The target is a GIY-YIG domain-containing protein from candidate division TM6 bacterium GW2011_GWE2_41_16.

Target sequence: MFYVYVLKSLSFPDQIYVGFTNDVEQRFAAHNAGNSPHTKKYRPWTLEFYACFRNEKSAFEFEKYLKSCSGRAFMIKRLL

Starting nanobody (numbered sequentially along the chain): QVQLVESGGGLVQPGGRLRLSCAASGFTFSSAIMQWYRQSPGTERELVAAISAKSGETDYGDSVKGRFTISRDNAKTTVYLEMNSLKPEDTATYYCSATFGLRIYWGRGTQVTVSS

Structure prediction before any mutation:
Amino acid sequence: MFYVYVLKSLSFPDQIYVGFTNDVEQRFAAHNAGNSPHTKKYRPWTLEFYACFRNEKSAFEFEKYLKSCSGRAFMIKRLL
Amino acid sequence: QVQLVESGGGLVQPGGRLRLSCAASGFTFSSAIMQWYRQSPGTERELVAAISAKSGETDYGDSVKGRFTISRDNAKTTVYLEMNSLKPEDTATYYCSATFGLRIYWGRGTQVTVSS
């Protein structure tokens, strides 16, 4: 299974992180443990949304979409 | 039901020492990342220290590095924060947190006040 997830910083509410993983629990824990330099500064993170895909390509395309301008607007308006 | 109960806070003089404890229950403690955060009025919550589940790897906020030590006792399901060389800027409410599964769990906090 493949996951696309969205984190929001508790302390910096404008900071949104979109990621892709095969283990969302492990990856969420790693972000809050400080094991990712891109997210370490804005800890703690809350998990706002995730989606599970059977197909890796579909998950990758969804992550790519959420990182686009239109995907970010959708994410802010409908997911967050 | 997840519970995190902090203790050991109080009033201490600059240069003093305190040891905080966080007793945990209601989850698989040995699988959780345990952390201490602090917050002063008018500021954001700030990471103080983190300790990984199995490896015991630690991480510290820049302002406390070298002065504070996080440790855990999985048999007692307790995480500790040893605070040495305390400064007035360390004055804050200190929160224990656990990251387990897809959630962060928070304690109610314990007050630490460093004042002469």

All structures and binding effects here are computed predictions, with no experimental measurements behind them.

## Round 1: D59W

The first change is D59W in the binder's CDR2, and its predicted effect is negative. D59 forms salt bridges with target K40 and R43. Tryptophan replaces that negative charge with a bulky ring, and the variant cannot be placed reliably on the target. Either charge or size could be responsible. The starting sequence remains the working design.

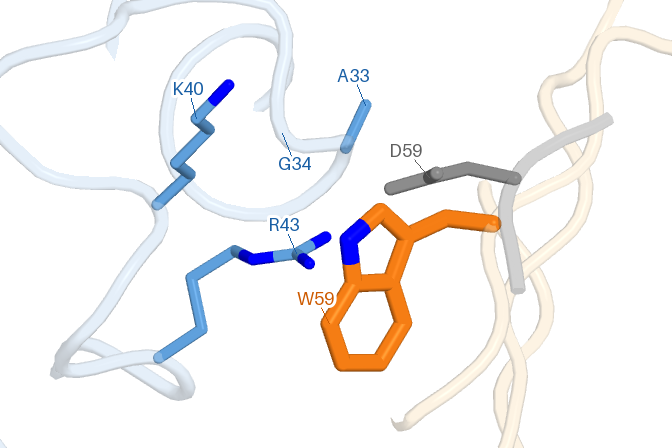
D59W, with the old side chain in gray, the new one in orange, and target A33, G34, K40 and R43 in blue. Throughout, dashed lines are the polar contacts of just the one model drawn; the text follows the consensus of the predictions, so the two can differ.

## Round 2: A50S

A50S, also in CDR2, is expected to help and joins the working design. Alanine has no consistent target contact here, while serine just reaches target A33 and R43. A small hydroxyl may suit this partly polar spot, although such light contact is a thin explanation.

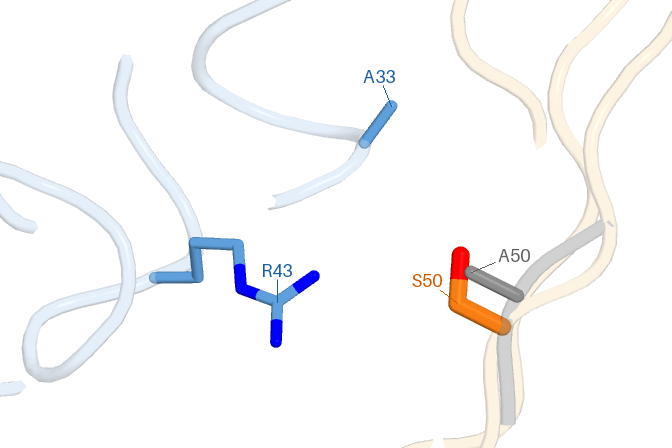
A50S beside target A33 and R43.

## Round 3: G101Y

G101Y in CDR3 is inferior by the score, so glycine stays. G101 brushes target E25 and F28. Tyrosine rests against E25, and binder I104 gains packing against target F28, so the contacts do not explain the loss. Possibly the loop needs glycine's backbone freedom.

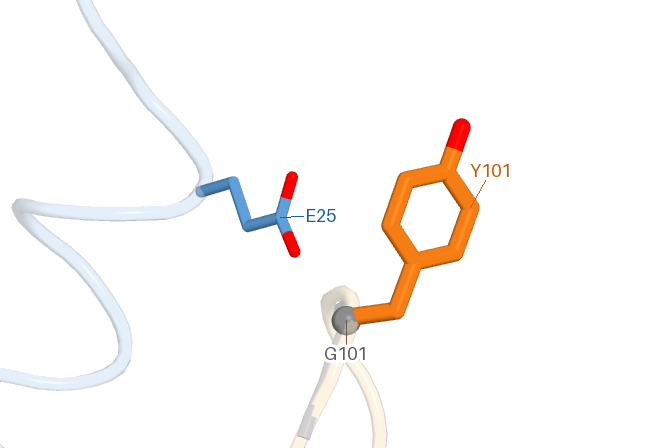
G101Y with target E25.

## Round 4: E57K

E57K reverses a charge in CDR2, and the predicted effect is neutral. Neither glutamate nor lysine keeps a steady contact with the target, which probably explains why such a large chemical difference matters so little. The working design keeps E57.

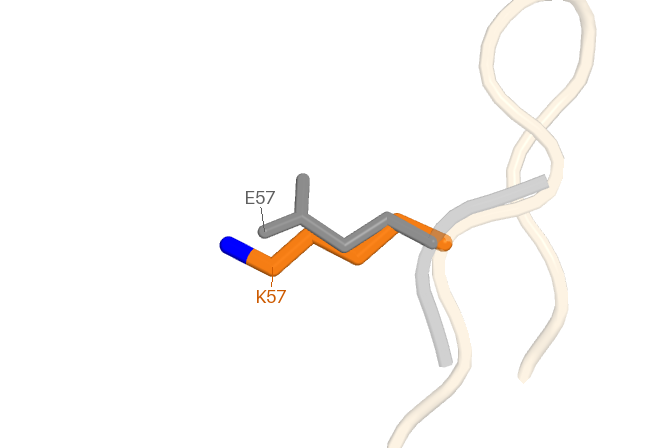
E57K, with no target residue near enough to be drawn.

## Round 5: I33T/E57K/I104L

I33T/E57K/I104L puts one change in each CDR. The combination is superior by the score and becomes the working design.

Like isoleucine, binder T33 sits against A29 and A33 on a target helix, but it adds a hydrogen bond to the A29 backbone. K57 grazes target N35. L104 trades isoleucine's faint contacts with target F28, N32, P44 and W45 for real packing on P44. Elsewhere, binder S50 gains hydrogen bonds to target R43 and the A33 backbone, and binder T99 meets target A29. This round alone cannot assign credit among the three changes.

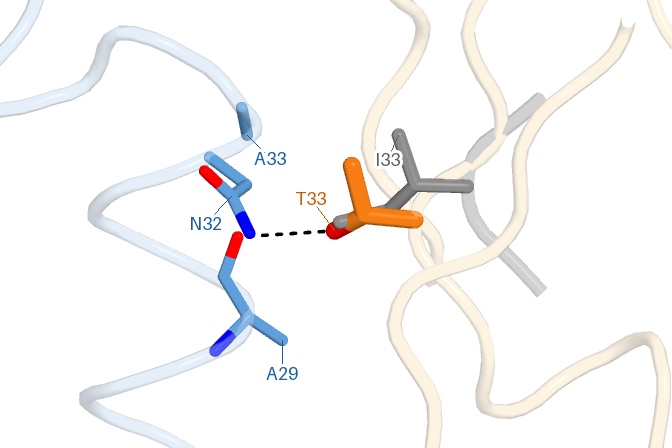
I33T with target A29, N32 and A33.

## Round 6: L104I

Reverting just the CDR3 change, L104I, is expected to hurt badly. Packing on target P44 gives way to the earlier glancing contacts. Binder T33 also loses both its hydrogen bond and its packing with target A29, and S50 loses its bond to the target A33 backbone.

This isolates leucine as important in this background, and it stays. Isoleucine is the same size but branches closer to the backbone, which may alter how the whole binder sits.

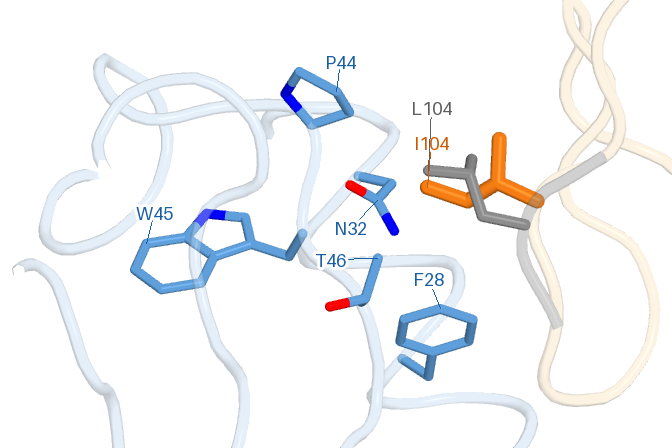
L104I among target F28, N32, P44, W45 and T46.

## Round 7: L104W

The predicted effect of L104W is strongly negative. Where leucine fits against target P44, the tryptophan variant yields no trustworthy binding arrangement. The indole ring is plausibly too large for the space, and the working design keeps L104.

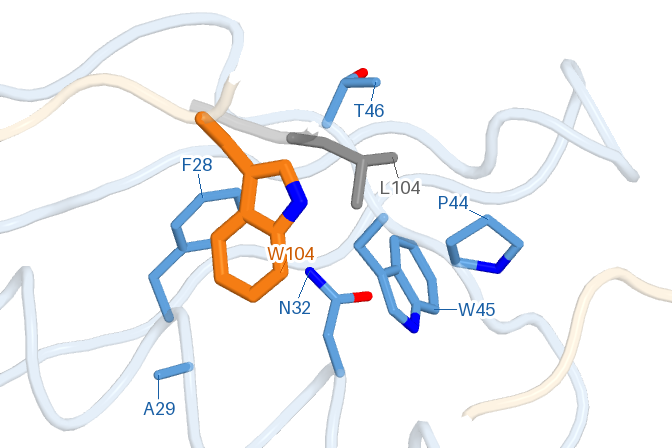
L104W with target residues including F28, N32, P44 and W45.

## Round 8: L104Y

With L104Y, the design is far inferior by the score, so leucine is retained. Tyrosine keeps the contact with target P44 and adds L10 and N32. However, binder T33 stops packing on target A29, and S50 loses its hydrogen bonds to target A33 and R43. The ring seems to gain local contact at the expense of the fit in CDR1 and CDR2.

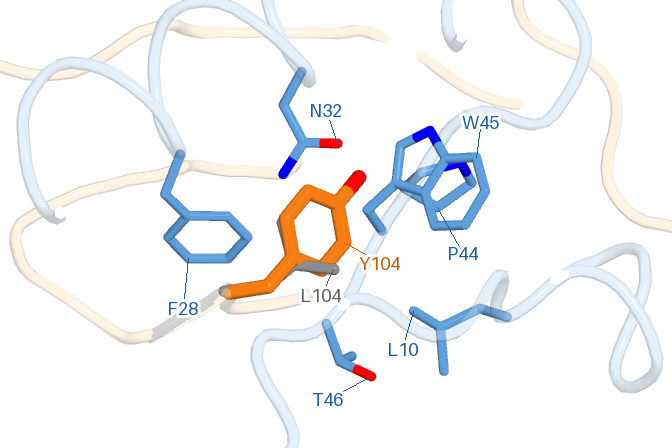
L104Y with target residues including L10, N32 and P44.

## Round 9: T33V/G101S/L102M

Together, T33V/G101S/L102M are expected to hurt, and none is carried forward. Valine preserves the packing on target A29 and A33 but has no hydroxyl to bond to the A29 backbone. In CDR3, S101 gains a backbone hydrogen bond to target E25, while M102 covers the same target residues as leucine: E25, L47 and Y50. Binder S50 loses both its hydrogen bonds. The missing polar contacts are a reasonable suspect, but no single change can be blamed.

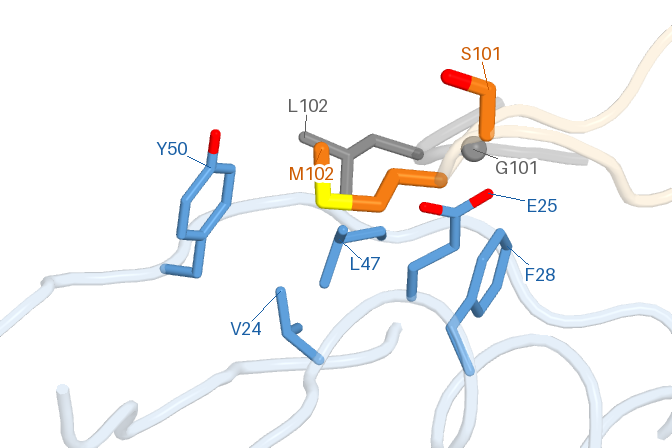
L102M and G101S with target V24, E25, F28, L47 and Y50.

## Round 10: D59S

D59S has a large negative predicted effect, and aspartate stays. Serine still hydrogen-bonds to target R43, but a neutral hydroxyl cannot reproduce the salt bridge. Binder S50 also loses its bond to R43, and T33 loses its hold on target A29. Taken with D59W, this suggests that the negative charge helps anchor the binder.

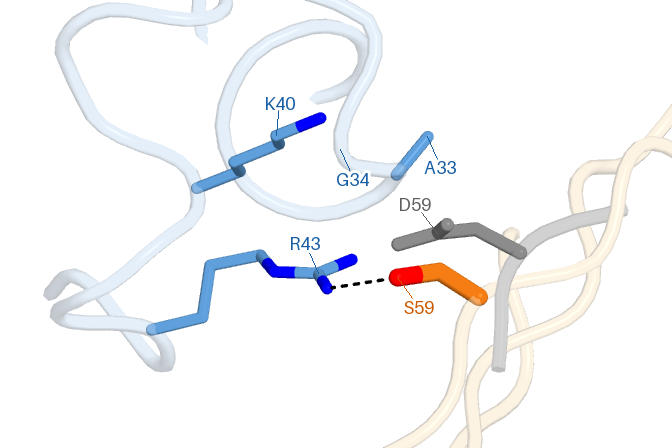
D59S near target A33, G34, K40 and R43.

## Round 11: T99F

By the score, T99F in CDR3 is far inferior, and it is dropped. Threonine lies against target F28, A29 and N32 and hydrogen-bonds to N32. Phenylalanine retains only the N32 packing. Binder E44 picks up target F12, but T33 loses its bond and packing with target A29, and S50 its bond to target A33. The ring may be pushing the binder away from the helix.

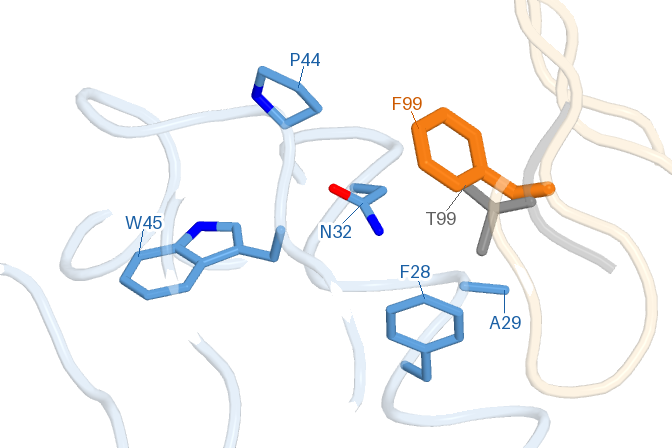
T99F with target F28, A29, N32, P44 and W45.

## Round 12: S50W

S50W is expected to hurt severely. Serine nestles against target A33, hydrogen-bonding to its backbone and to target R43. With tryptophan, no dependable model of the complex emerges, probably because this snug position cannot hold a large ring. The working design is unchanged.

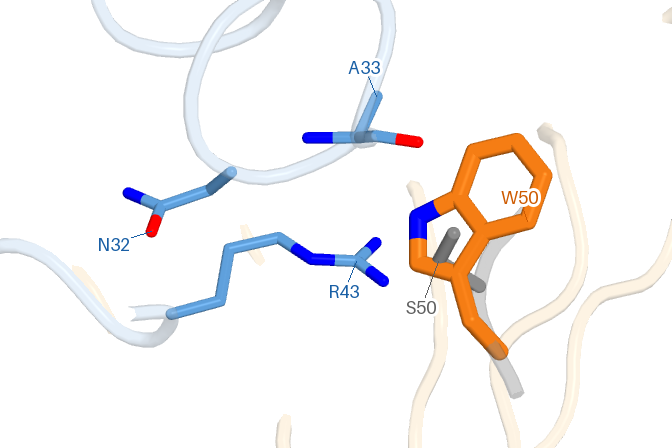
S50W beside target N32, A33 and R43.

## Round 13: R103S

For R103S in CDR3, the predicted effect is positive, and the change is carried forward. Both arginine and serine only skim target F28, so the contacts offer no explanation. Removing a long, positively charged side chain might ease the loop's fit or its electrostatics, but that is conjecture.

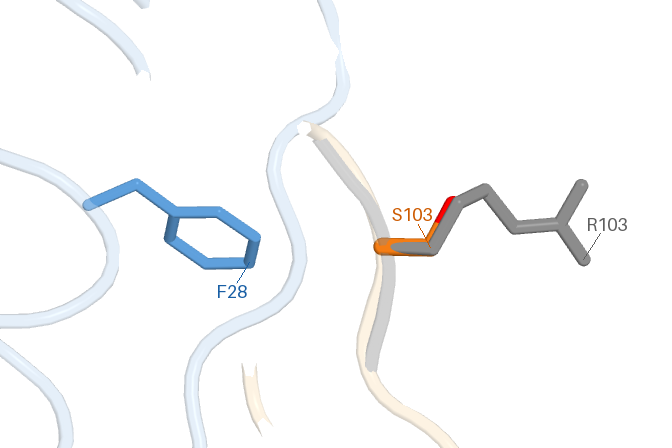
R103S with target F28.

## Round 14: S50G

S50G comes out inferior by the score and is not kept. Serine packs against target A33 and bonds to its backbone, whereas glycine makes no lasting target contact. Removing the side chain may leave a small gap or loosen the binder's backbone.

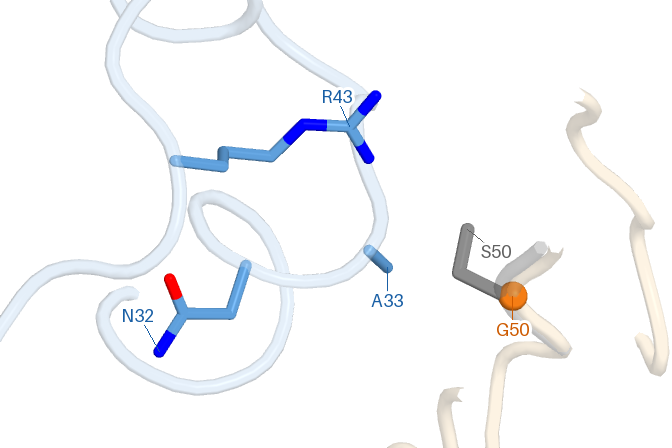
S50G near target N32, A33 and R43.

## Round 15: S50A

S50A restores the starting residue and is expected to help, so it enters the working design. Alanine gives up the hydrogen bond to target A33 but keeps the packing, suggesting that a compact fit matters more here than the hydroxyl.

This reverses the preference in round 2, where alanine makes no steady contact. The intervening changes may have seated the binder so that a methyl group now reaches the target. A substitution's value can depend on the sequence around it.

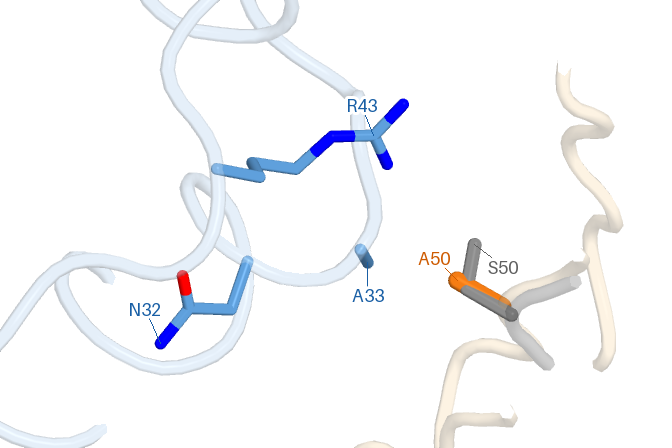
S50A with target N32, A33 and R43.

## Round 16: T33P

T33P in CDR1 has a negative predicted effect, and threonine stays. Proline still rests on target A29 and A33 but cannot donate a hydrogen bond to the A29 backbone. Binder E44 gains contact with target S11, while D59 loses its salt bridge to target K40. Packing alone appears not to match what threonine offers.

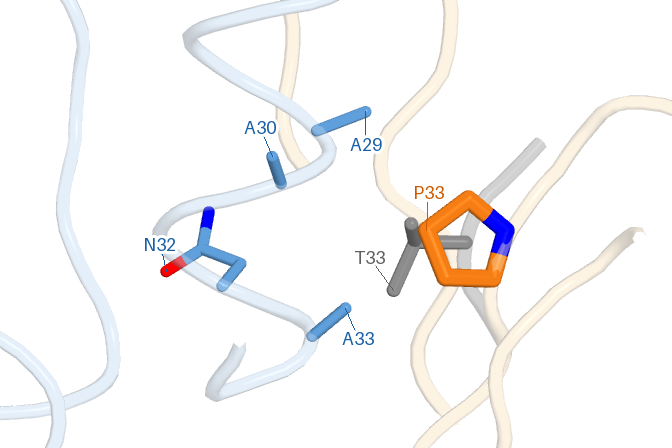
T33P beside target A29, A30, N32 and A33.

## Round 17: S52V

In CDR2, S52V is expected to hurt considerably, so serine remains. Both residues make only marginal contact with target A33 and N35, and the differences lie elsewhere. Binder E44 and L102 gain packing on target S11 and V24, respectively, but T33 loses its bond and packing with target A29, and T99 its packing on target N32. Valine's branched, nonpolar side chain may shift the binder along the helix.

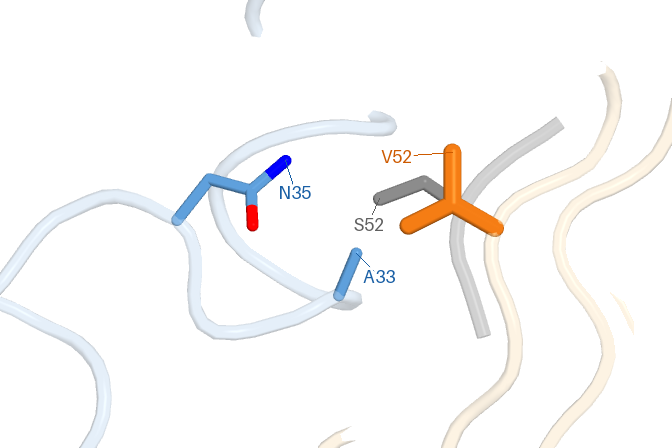
S52V with target A33 and N35.

## Round 18: S103G

S103G is about level by the score, and the working design keeps serine. Either residue merely brushes target F28. That suggests the gain in round 13 comes from removing arginine more than from anything particular to serine.

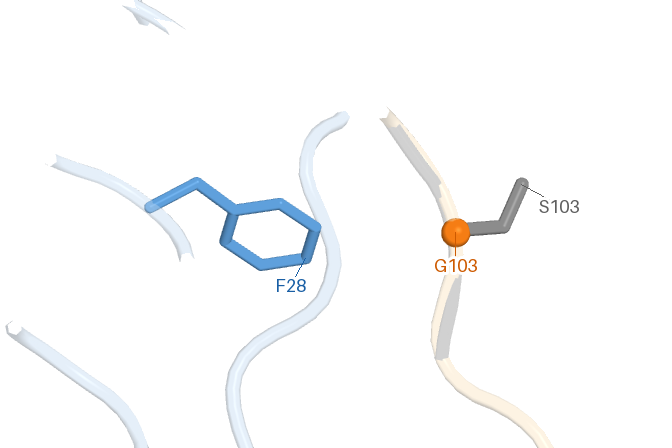
S103G near target F28.

## Round 19: T33R

The predicted effect of T33R is sharply negative, and it is discarded. Threonine fits closely against target A29 and A33 and bonds to the A29 backbone, while the arginine variant has no reliable placement. A surface made of two alanines likely offers neither room nor a charge partner for so long a side chain.

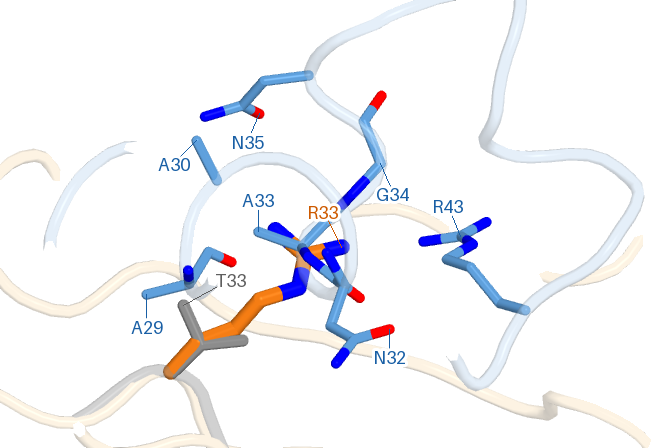
T33R laid onto the earlier design's pose, with target residues including A29, N32, A33 and R43.

## The final design and what the target favors

The best design is the working design from round 15. It carries I33T/E57K/R103S/I104L, is far superior to the start by the score, and has a confidently predicted interface.

Final sequence: QVQLVESGGGLVQPGGRLRLSCAASGFTFSSATMQWYRQSPGTERELVAAISAKSGKTDYGDSVKGRFTISRDNAKTTVYLEMNSLKPEDTATYYCSATFGLSLYWGRGTQVTVSS

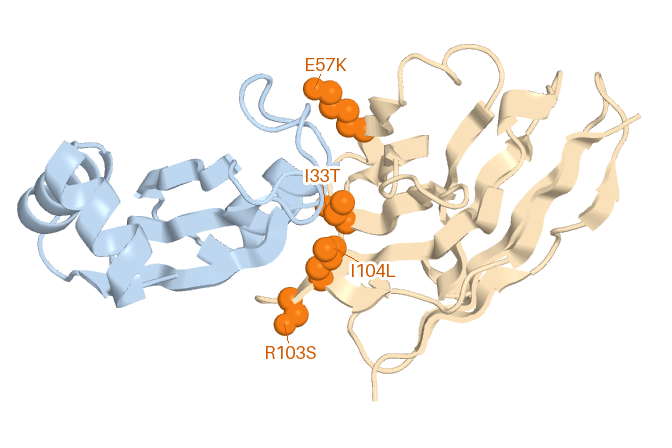
The whole final complex, with the target in pale blue, the binder in pale orange, and the side chains that differ from the start as orange spheres.

Against the target helix bearing F28, A29, N32 and A33, the predictions favor small binder side chains. T33 and T99 each combine close packing with a hydrogen bond, to the target A29 backbone and to N32 respectively. Binder position 50 prefers alanine in the final context, and position 52 prefers serine to valine.

Next to that helix, they favor a negative charge at binder position 59, facing target K40 and R43, and leucine at 104 against target P44. Binder L102 covers target E25, L47 and Y50. The framework also contributes, though no round varies it: binder Y37, L47 and W106 together pack on target L10, R43 and P44, and binder R45 makes a backbone hydrogen bond to target S11.

The predictions argue against bulky residues at binder positions 33, 50 and 99, isoleucine or large aromatics at 104, tyrosine at 101, arginine at 103, and loss of the D59 charge. Several of the largest setbacks coincide with binder T33 losing contact with target A29 after a change elsewhere, so any new contact is best judged by whether the fit along that helix survives.